A loop proline, followed directly by a glycine, marks the binding site on the target, quinol monooxygenase from Bacillota. The site also includes nonpolar strand residues and a helical stretch that mixes hydrophobic and charged side chains. A 94-residue minibinder meets this surface mainly through its helices 2 and 4.

Target sequence: MIKIVAKNYVKADKVKDYIELAKKLVIATNDKDAGCVHYQLYQDTKDPQVLTFLEEWESEEHLKQHMEAEHFKEMVPALSKFQEKPGELNIYRVAE

Starting binder sequence: SKLLKEFAKKAEEFLEKKKDKMDPILRKIILEQNEKVVKEGKDFSDEEFLKEVKNYGSPVGGLFFVIYYFLYQFAELENDEEGKKFFENFLENR

The two are predicted to dock like this:
Amino acid sequence: MIKIVAKNYVKADKVKDYIELAKKLVIATNDKDAGCVHYQLYQDTKDPQVLTFLEEWESEEHLKQHMEAEHFKEMVPALSKFQEKPGELNIYRVAE
Amino acid sequence: SKLLKEFAKKAEEFLEKKKDKMDPILRKIILEQNEKVVKEGKDFSDEEFLKEVKNYGSPVGGLFFVIYYFLYQFAELENDEEGKKFFENFLENR
Repeated sequence: MIKIVAKNYVKADKVKDYIELAKKLVIATNDKDAGCVHYQLYQDTKDPQVLTFLEEWESEEHLKQHMEAEHFKEMVPALSKFQEKPGELNIYRVAE
Repeated sequence: SKLLKEFAKKAEEFLEKKKDKMDPILRKIILEQNEKVVKEGKDFSDEEFLKEVKNYGSPVGGLFFVIYYFLYQFAELENDEEGKKFFENFLENR
């Protein structure tokens, strides 16, 4: 089980466009990517420009396959154009 | 492509330099993708490669962007100015 917190800093005038496109990525990921346990976009309640993907994958291999998927390769570059600066990515395993 | 080989070599060097600081799962995935982009782009000229990396929707351009996206972000988080400058300027030098 792999947990991902992918925090994105979106340009103020692009928040609506980012959400619209990111929702398509969420749908495609849940429909197409094996081992996707949870994949959803969340907006920070204090800063509407902070958009975060919270993800859970059954394995490293499933995460790798997601990152190689056509919908990922098509949509992530498009989403990155709405960012005002590089995001932050945190990856977790279940504590043992 | 000489440019593809240059990028892939520098990406691999950066991944090695940061192996103790980068998430080991992410590092493994990015290294494998770096090897894949070299294989898939092996027959490109430099001109063809530069065209492909500007088209993120293409198979080679998408792989390149994923590698670039994660390594650039990590270089910024680490305050690695040499790494940031390499990844930022790679396309701008052409």

All structures and outcomes are computed rather than measured, with each change in binding reflecting how a predictive model rates that variant's interface. Each round edits the parent, the best design so far. Target residues are labelled as such, and all others belong to the binder.

In round 1, with Q73N, the modelled complex seems just as tightly bound. In helix 4, Q73 lies against target P86 and G87 and hydrogen-bonds to the glycine's backbone. The shorter asparagine gives up the packing on the glycine but retains the proline contact and the bond, which may be why the swap is tolerated. The starting design remains the parent.

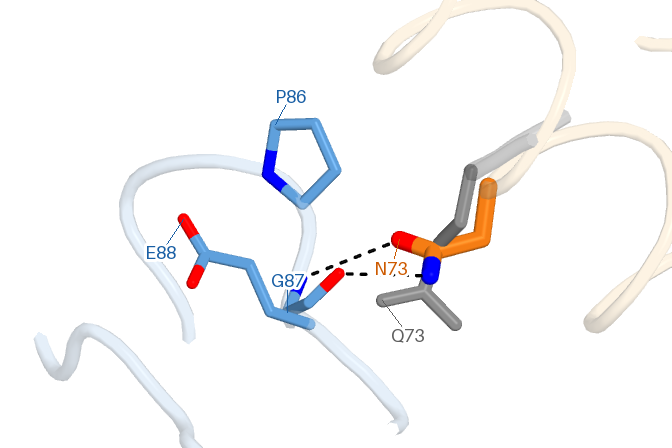
Q73N beside target P86, G87 and E88, with the old side chain in gray, the new one in orange and the target residues in blue. Throughout, dashed lines are the polar contacts of just the one model drawn; the text goes by what most predictions agree on, which may be fewer bonds.

In round 2, once L77N is made, the binder is predicted to grip the target more tightly than the parent does. L77, in helix 4, only grazes target G87 and E88, whereas N77 hydrogen-bonds to the backbone of target G87. Q73 also gains contact with target E88. Glycine leaves its backbone accessible, so a small amide probably suits this spot better than a hydrocarbon. L77N is carried forward.

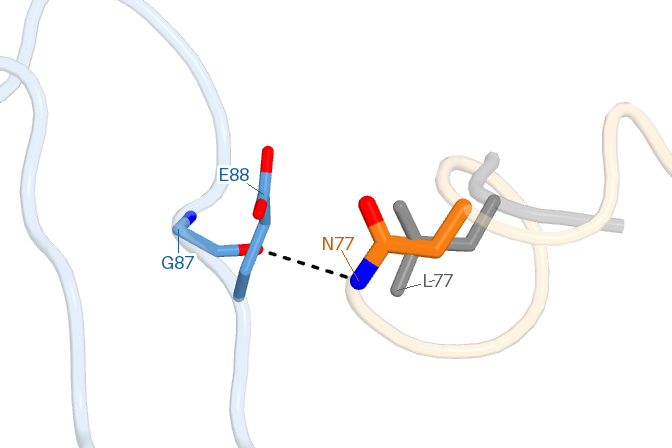
L77N beside target G87 and E88.

In round 3, the computed outcome of F65M+Q73N is a less stable complex. In helix 4, F65 rests on target V76 and P77, while M65 only brushes the proline. N73 keeps target P86 but loses target G87 and E88, including the backbone hydrogen bond. Y72 also leaves target P86, and V66 gains target K73. This round alone cannot divide the cost between the edits, and neither is kept.

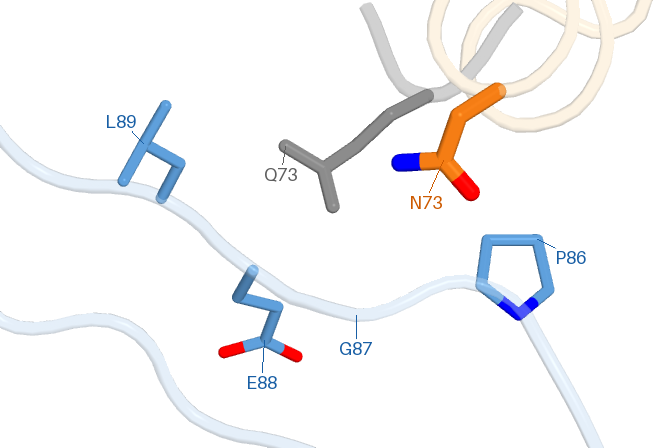
Q73N with target P86, G87, E88 and L89.

In round 4, Q73N alone makes the binder stick less tightly in the prediction. Position 73 again retains only target P86, and Y72 again loses that proline, so the previous setback can be explained without F65M. Unlike in round 1, N77 is present, and the shorter amide may be unable to share the backbone of target G87 with it. The parent stands.

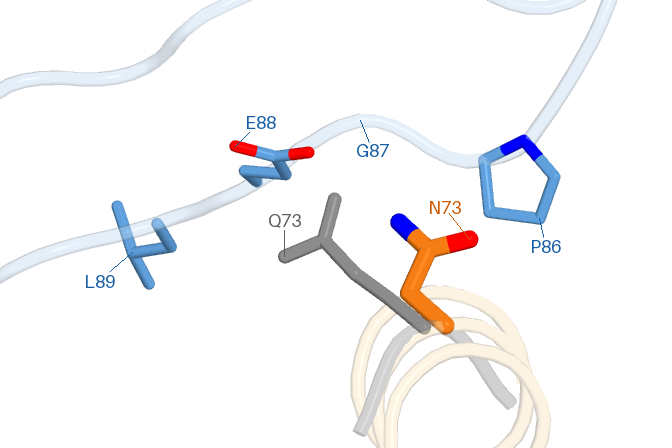
Q73N next to target residues P86 through L89.

In round 5, for the L26H+I30F variant, the interface is predicted to bind far worse. In the parent's helix 2, L26 sits against target L89 and I30 lightly touches target M67. The variant cannot be placed reliably, so its contacts are unknown. A polar histidine may suit the leucine partner poorly, or phenylalanine may be too bulky. Both edits are dropped.

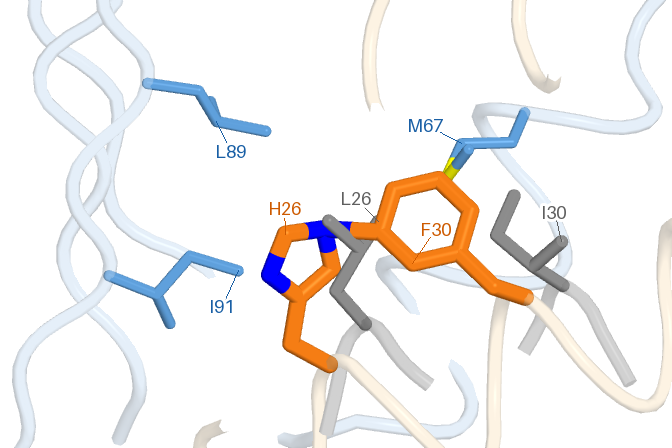
L26H+I30F with target M67, L89 and I91.

In round 6, if P59D+Y69N is introduced, the expected result for binding is a large impairment. In the parent's helix 4, P59 skims target K73, while Y69 lies on target S80 and hydrogen-bonds to target Q83. No dependable arrangement emerges for the variant. Asparagine probably lacks the reach to replace tyrosine, although exchanging a rigid proline for an acid could also matter. The parent is retained.

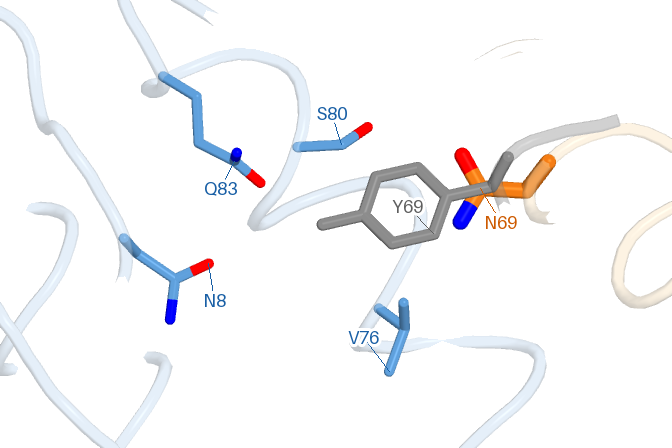
Y69N with target N8, V76, S80 and Q83.

In round 7, with Y69Q+Q73Y, the modelled complex seems far more loosely bound. The edits remove the ring that meets target S80 and Q83, and put a bulky ring in place of the amide bonded to target G87. The binder's position is too uncertain to assign new contacts. Two large setbacks now involve Y69, which suggests that it matters, but neither isolates it. The pair is discarded.

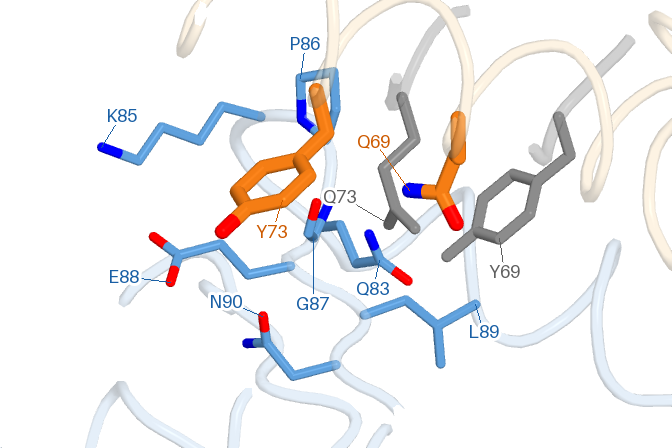
Y69Q+Q73Y with target Q83 and target residues K85 through N90.

In round 8, once Q33I+Q73N is made, the binder is expected to hold the target more tightly than the parent does. In helix 2, Q33 hardly reaches target M67 and E68, whereas I33 settles against both. Y69 gains target V76, and E32 comes near the like charge of target E61. Positions 73 and 72 suffer the same losses as in round 4. Because Q73N alone is unfavorable on this same parent, the gain points to Q33I, whose branched hydrocarbon plausibly suits the methionine and the aliphatic part of the glutamate. Both edits are carried forward.

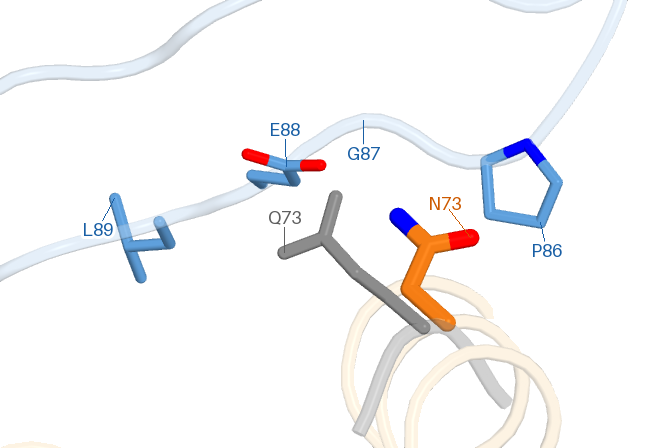
Q73N alongside target P86, G87, E88 and L89.

In round 9, the predicted outcome of Y56P+E76I is a more stable complex. Loop position 56 touches target P77 both before and after, and position 76 in helix 4 likewise stays on target P86. Elsewhere, I33 adds target K64. Proline may stiffen the binder loop, and isoleucine may be a better nonpolar partner for target P86, but their contributions cannot be separated. Both join the parent.

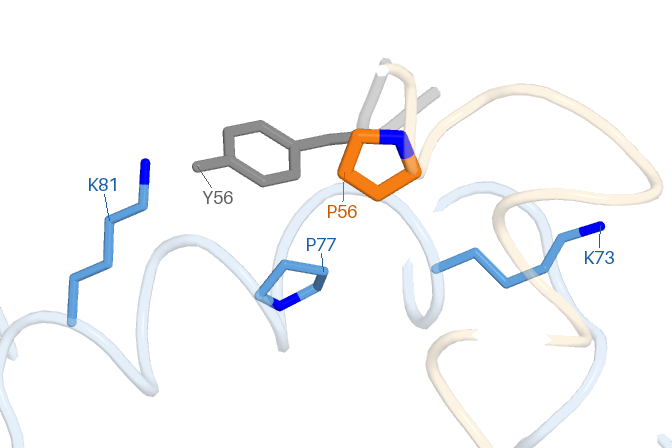
Y56P with target K73, P77 and K81.

In round 10, I67V+K85E leaves the modelled binder sticking much as before. Neither position 67 in helix 4 nor position 85 in helix 5 makes lasting contact with the target in either form, which likely explains the indifference. L63 gains target E68 while F70 loses target L89. The edits are not kept.

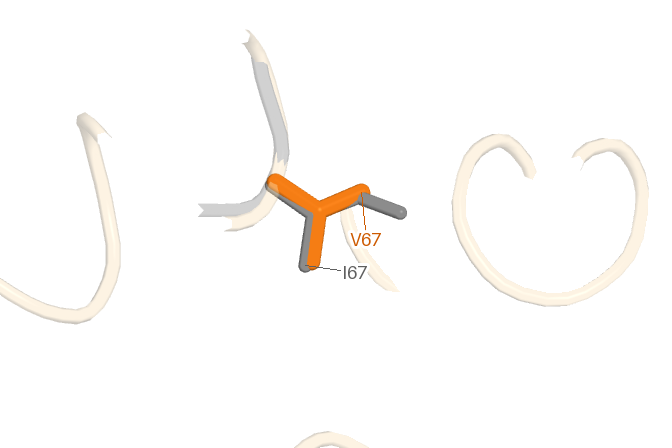
I67V, with no target residue near enough to be drawn.

In round 11, for the F70L+N73T variant, computed binding at the interface is far worse. From helix 4, F70 spans target M67, F72 and L89, whereas L70 only grazes the methionine and leucine. T73 keeps the contact with target P86. I29 and I33 both lose target M67 and Y69 loses target V76, although L26 gains target I91 and L63 gains target E68 and K73. The pattern suggests that the aromatic ring supports a hydrophobic cluster, but N73T may share responsibility. The parent stands.

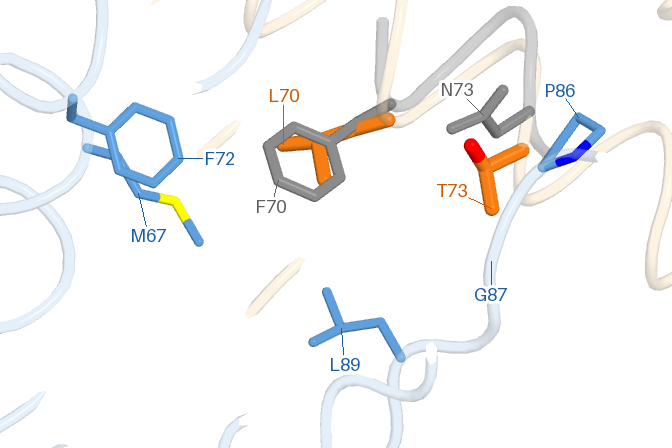
F70L+N73T with target M67, F72, P86, G87 and L89.

In round 12, if I67V is introduced alone, the prediction for binding is essentially no change. The side chain is one methyl group smaller and, as before, does not steadily engage the target. L63 picks up target E68, and I33 releases target K64. The edit is set aside.

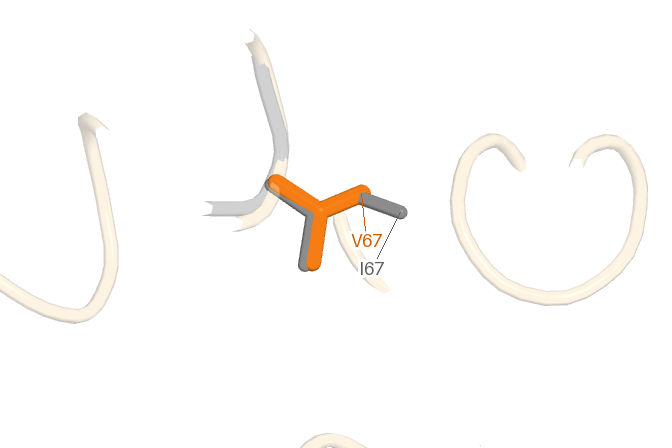
I67V, shown without any nearby target residue.

In round 13, with K85E+N89S, the modelled complex seems about as tightly bound. Both helix 5 positions lack a steady target partner before and after. A backbone hydrogen bond appears between S58 and target K73, and L63 gains target E68 and K73, while P56 loses target P77 and F65 loses target V76. These shifts may offset one another or simply matter little. The parent is unchanged.

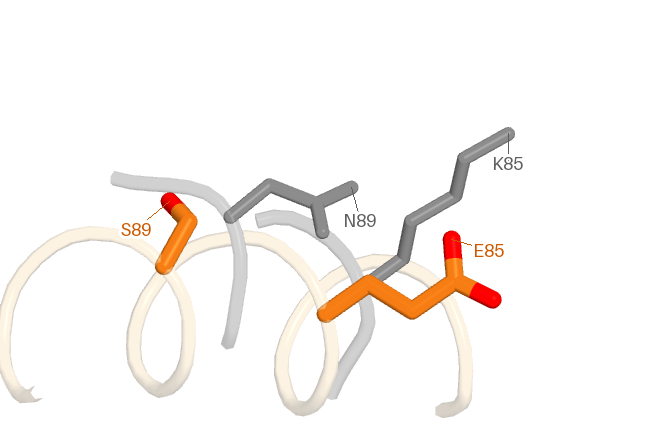
K85E+N89S, with no target residue within drawing range.

In round 14, once F65N+I76N is made, the binder is predicted to grip the target more loosely than the parent does. N65 gives up the ring's contacts with target V76 and P77, while N76 still meets target P86. The hydrogen bond from Y69 to target Q83 disappears, I33 loses target K64, and P56 loses target P77. Small polar amides may be poor partners for these valine and proline surfaces, and asparagine also tends to weaken helices. Neither edit is isolated, and both are dropped.

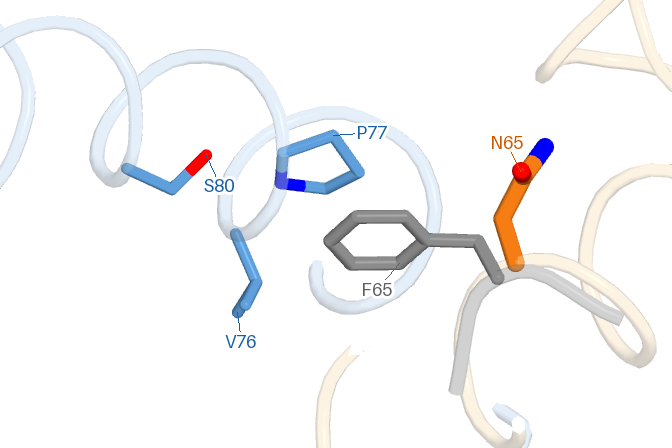
F65N with target V76, P77 and S80.

In round 15, the computed outcome of E12K+E78Q is a complex of about the same stability. The charge reversal in helix 1 and the charge removal in helix 4 involve no persistent target contact, old or new. I33 loses target K64 at no evident cost. The parent is retained.

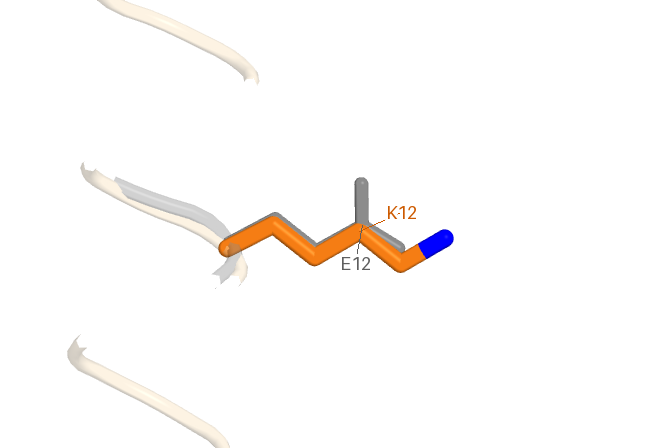
E12K, with no target residue close enough to appear.

In round 16, F44V+F65M makes the binder stick more tightly in the prediction. Loop position 44 has no steady target contact with either side chain, and M65 loses the packing of F65 on target V76 and P77. S58 forms a backbone hydrogen bond with target K73, and L63 gains target E68 and K73. The same gains bring no benefit in round 13, so the contacts do not clearly explain this result, and neither edit can be credited alone. Both are kept.

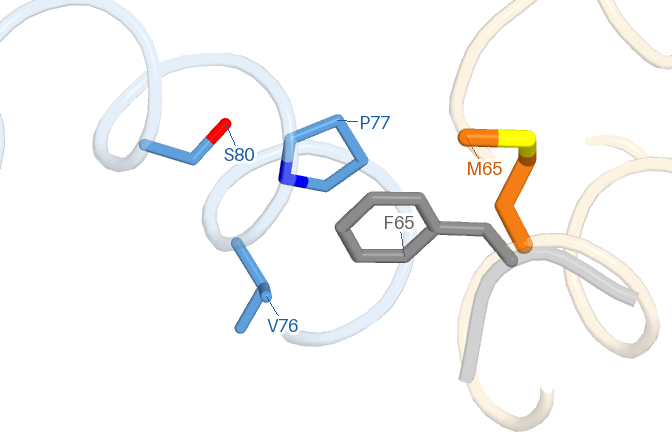
F65M with target V76, P77 and S80.

The best design overall carries Q33I+F44V+Y56P+F65M+Q73N+E76I+L77N. It is predicted to bind far better than the starting design, and its interface is modelled with confidence.

Final binder sequence: SKLLKEFAKKAEEFLEKKKDKMDPILRKIILEINEKVVKEGKDVSDEEFLKEVKNPGSPVGGLFMVIYYFLYNFAINENDEEGKKFFENFLENR

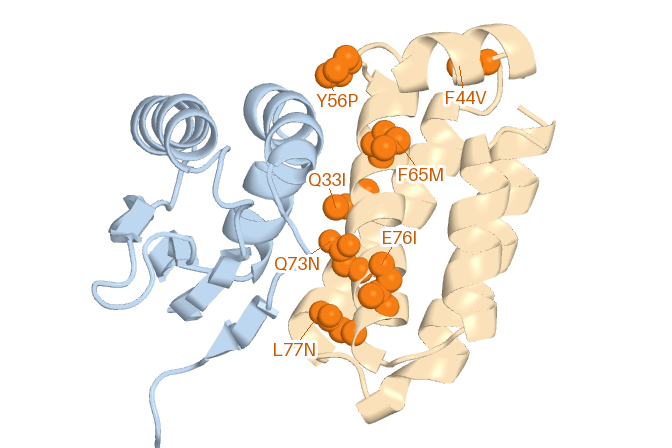
The whole final complex, with the target in pale blue, the binder in pale orange and the side chains that differ from the start as orange spheres.

The predictions favor a hydrophobic center around target M67, covered by aliphatic I29 and I33 and by aromatic F70, which also meets target F72. I25 and L26 extend this packing to target I91 and L89, and Y69 lies across target V76 and S80. Salt bridges join K28, E32 and K36 to target E60, K64 and E68, respectively, although no round tests them. At the target loop, the clearest preference is for a small amide at position 77 that bonds to the backbone of target G87, while N73 and I76 cover target P86. With N77 present, the one direct comparison favors glutamine over asparagine at position 73, even though the best design carries the latter.

The predictions argue against shrinking the rings at positions 69 and 70, adding polarity and bulk at 26 and 30, or placing asparagines at 65 and 76, though each warning rests on paired edits. An aromatic ring at 65 is not essential, and the edits tried at 12, 67, 78, 85 and 89, which lack steady target contacts, leave predicted binding about the same.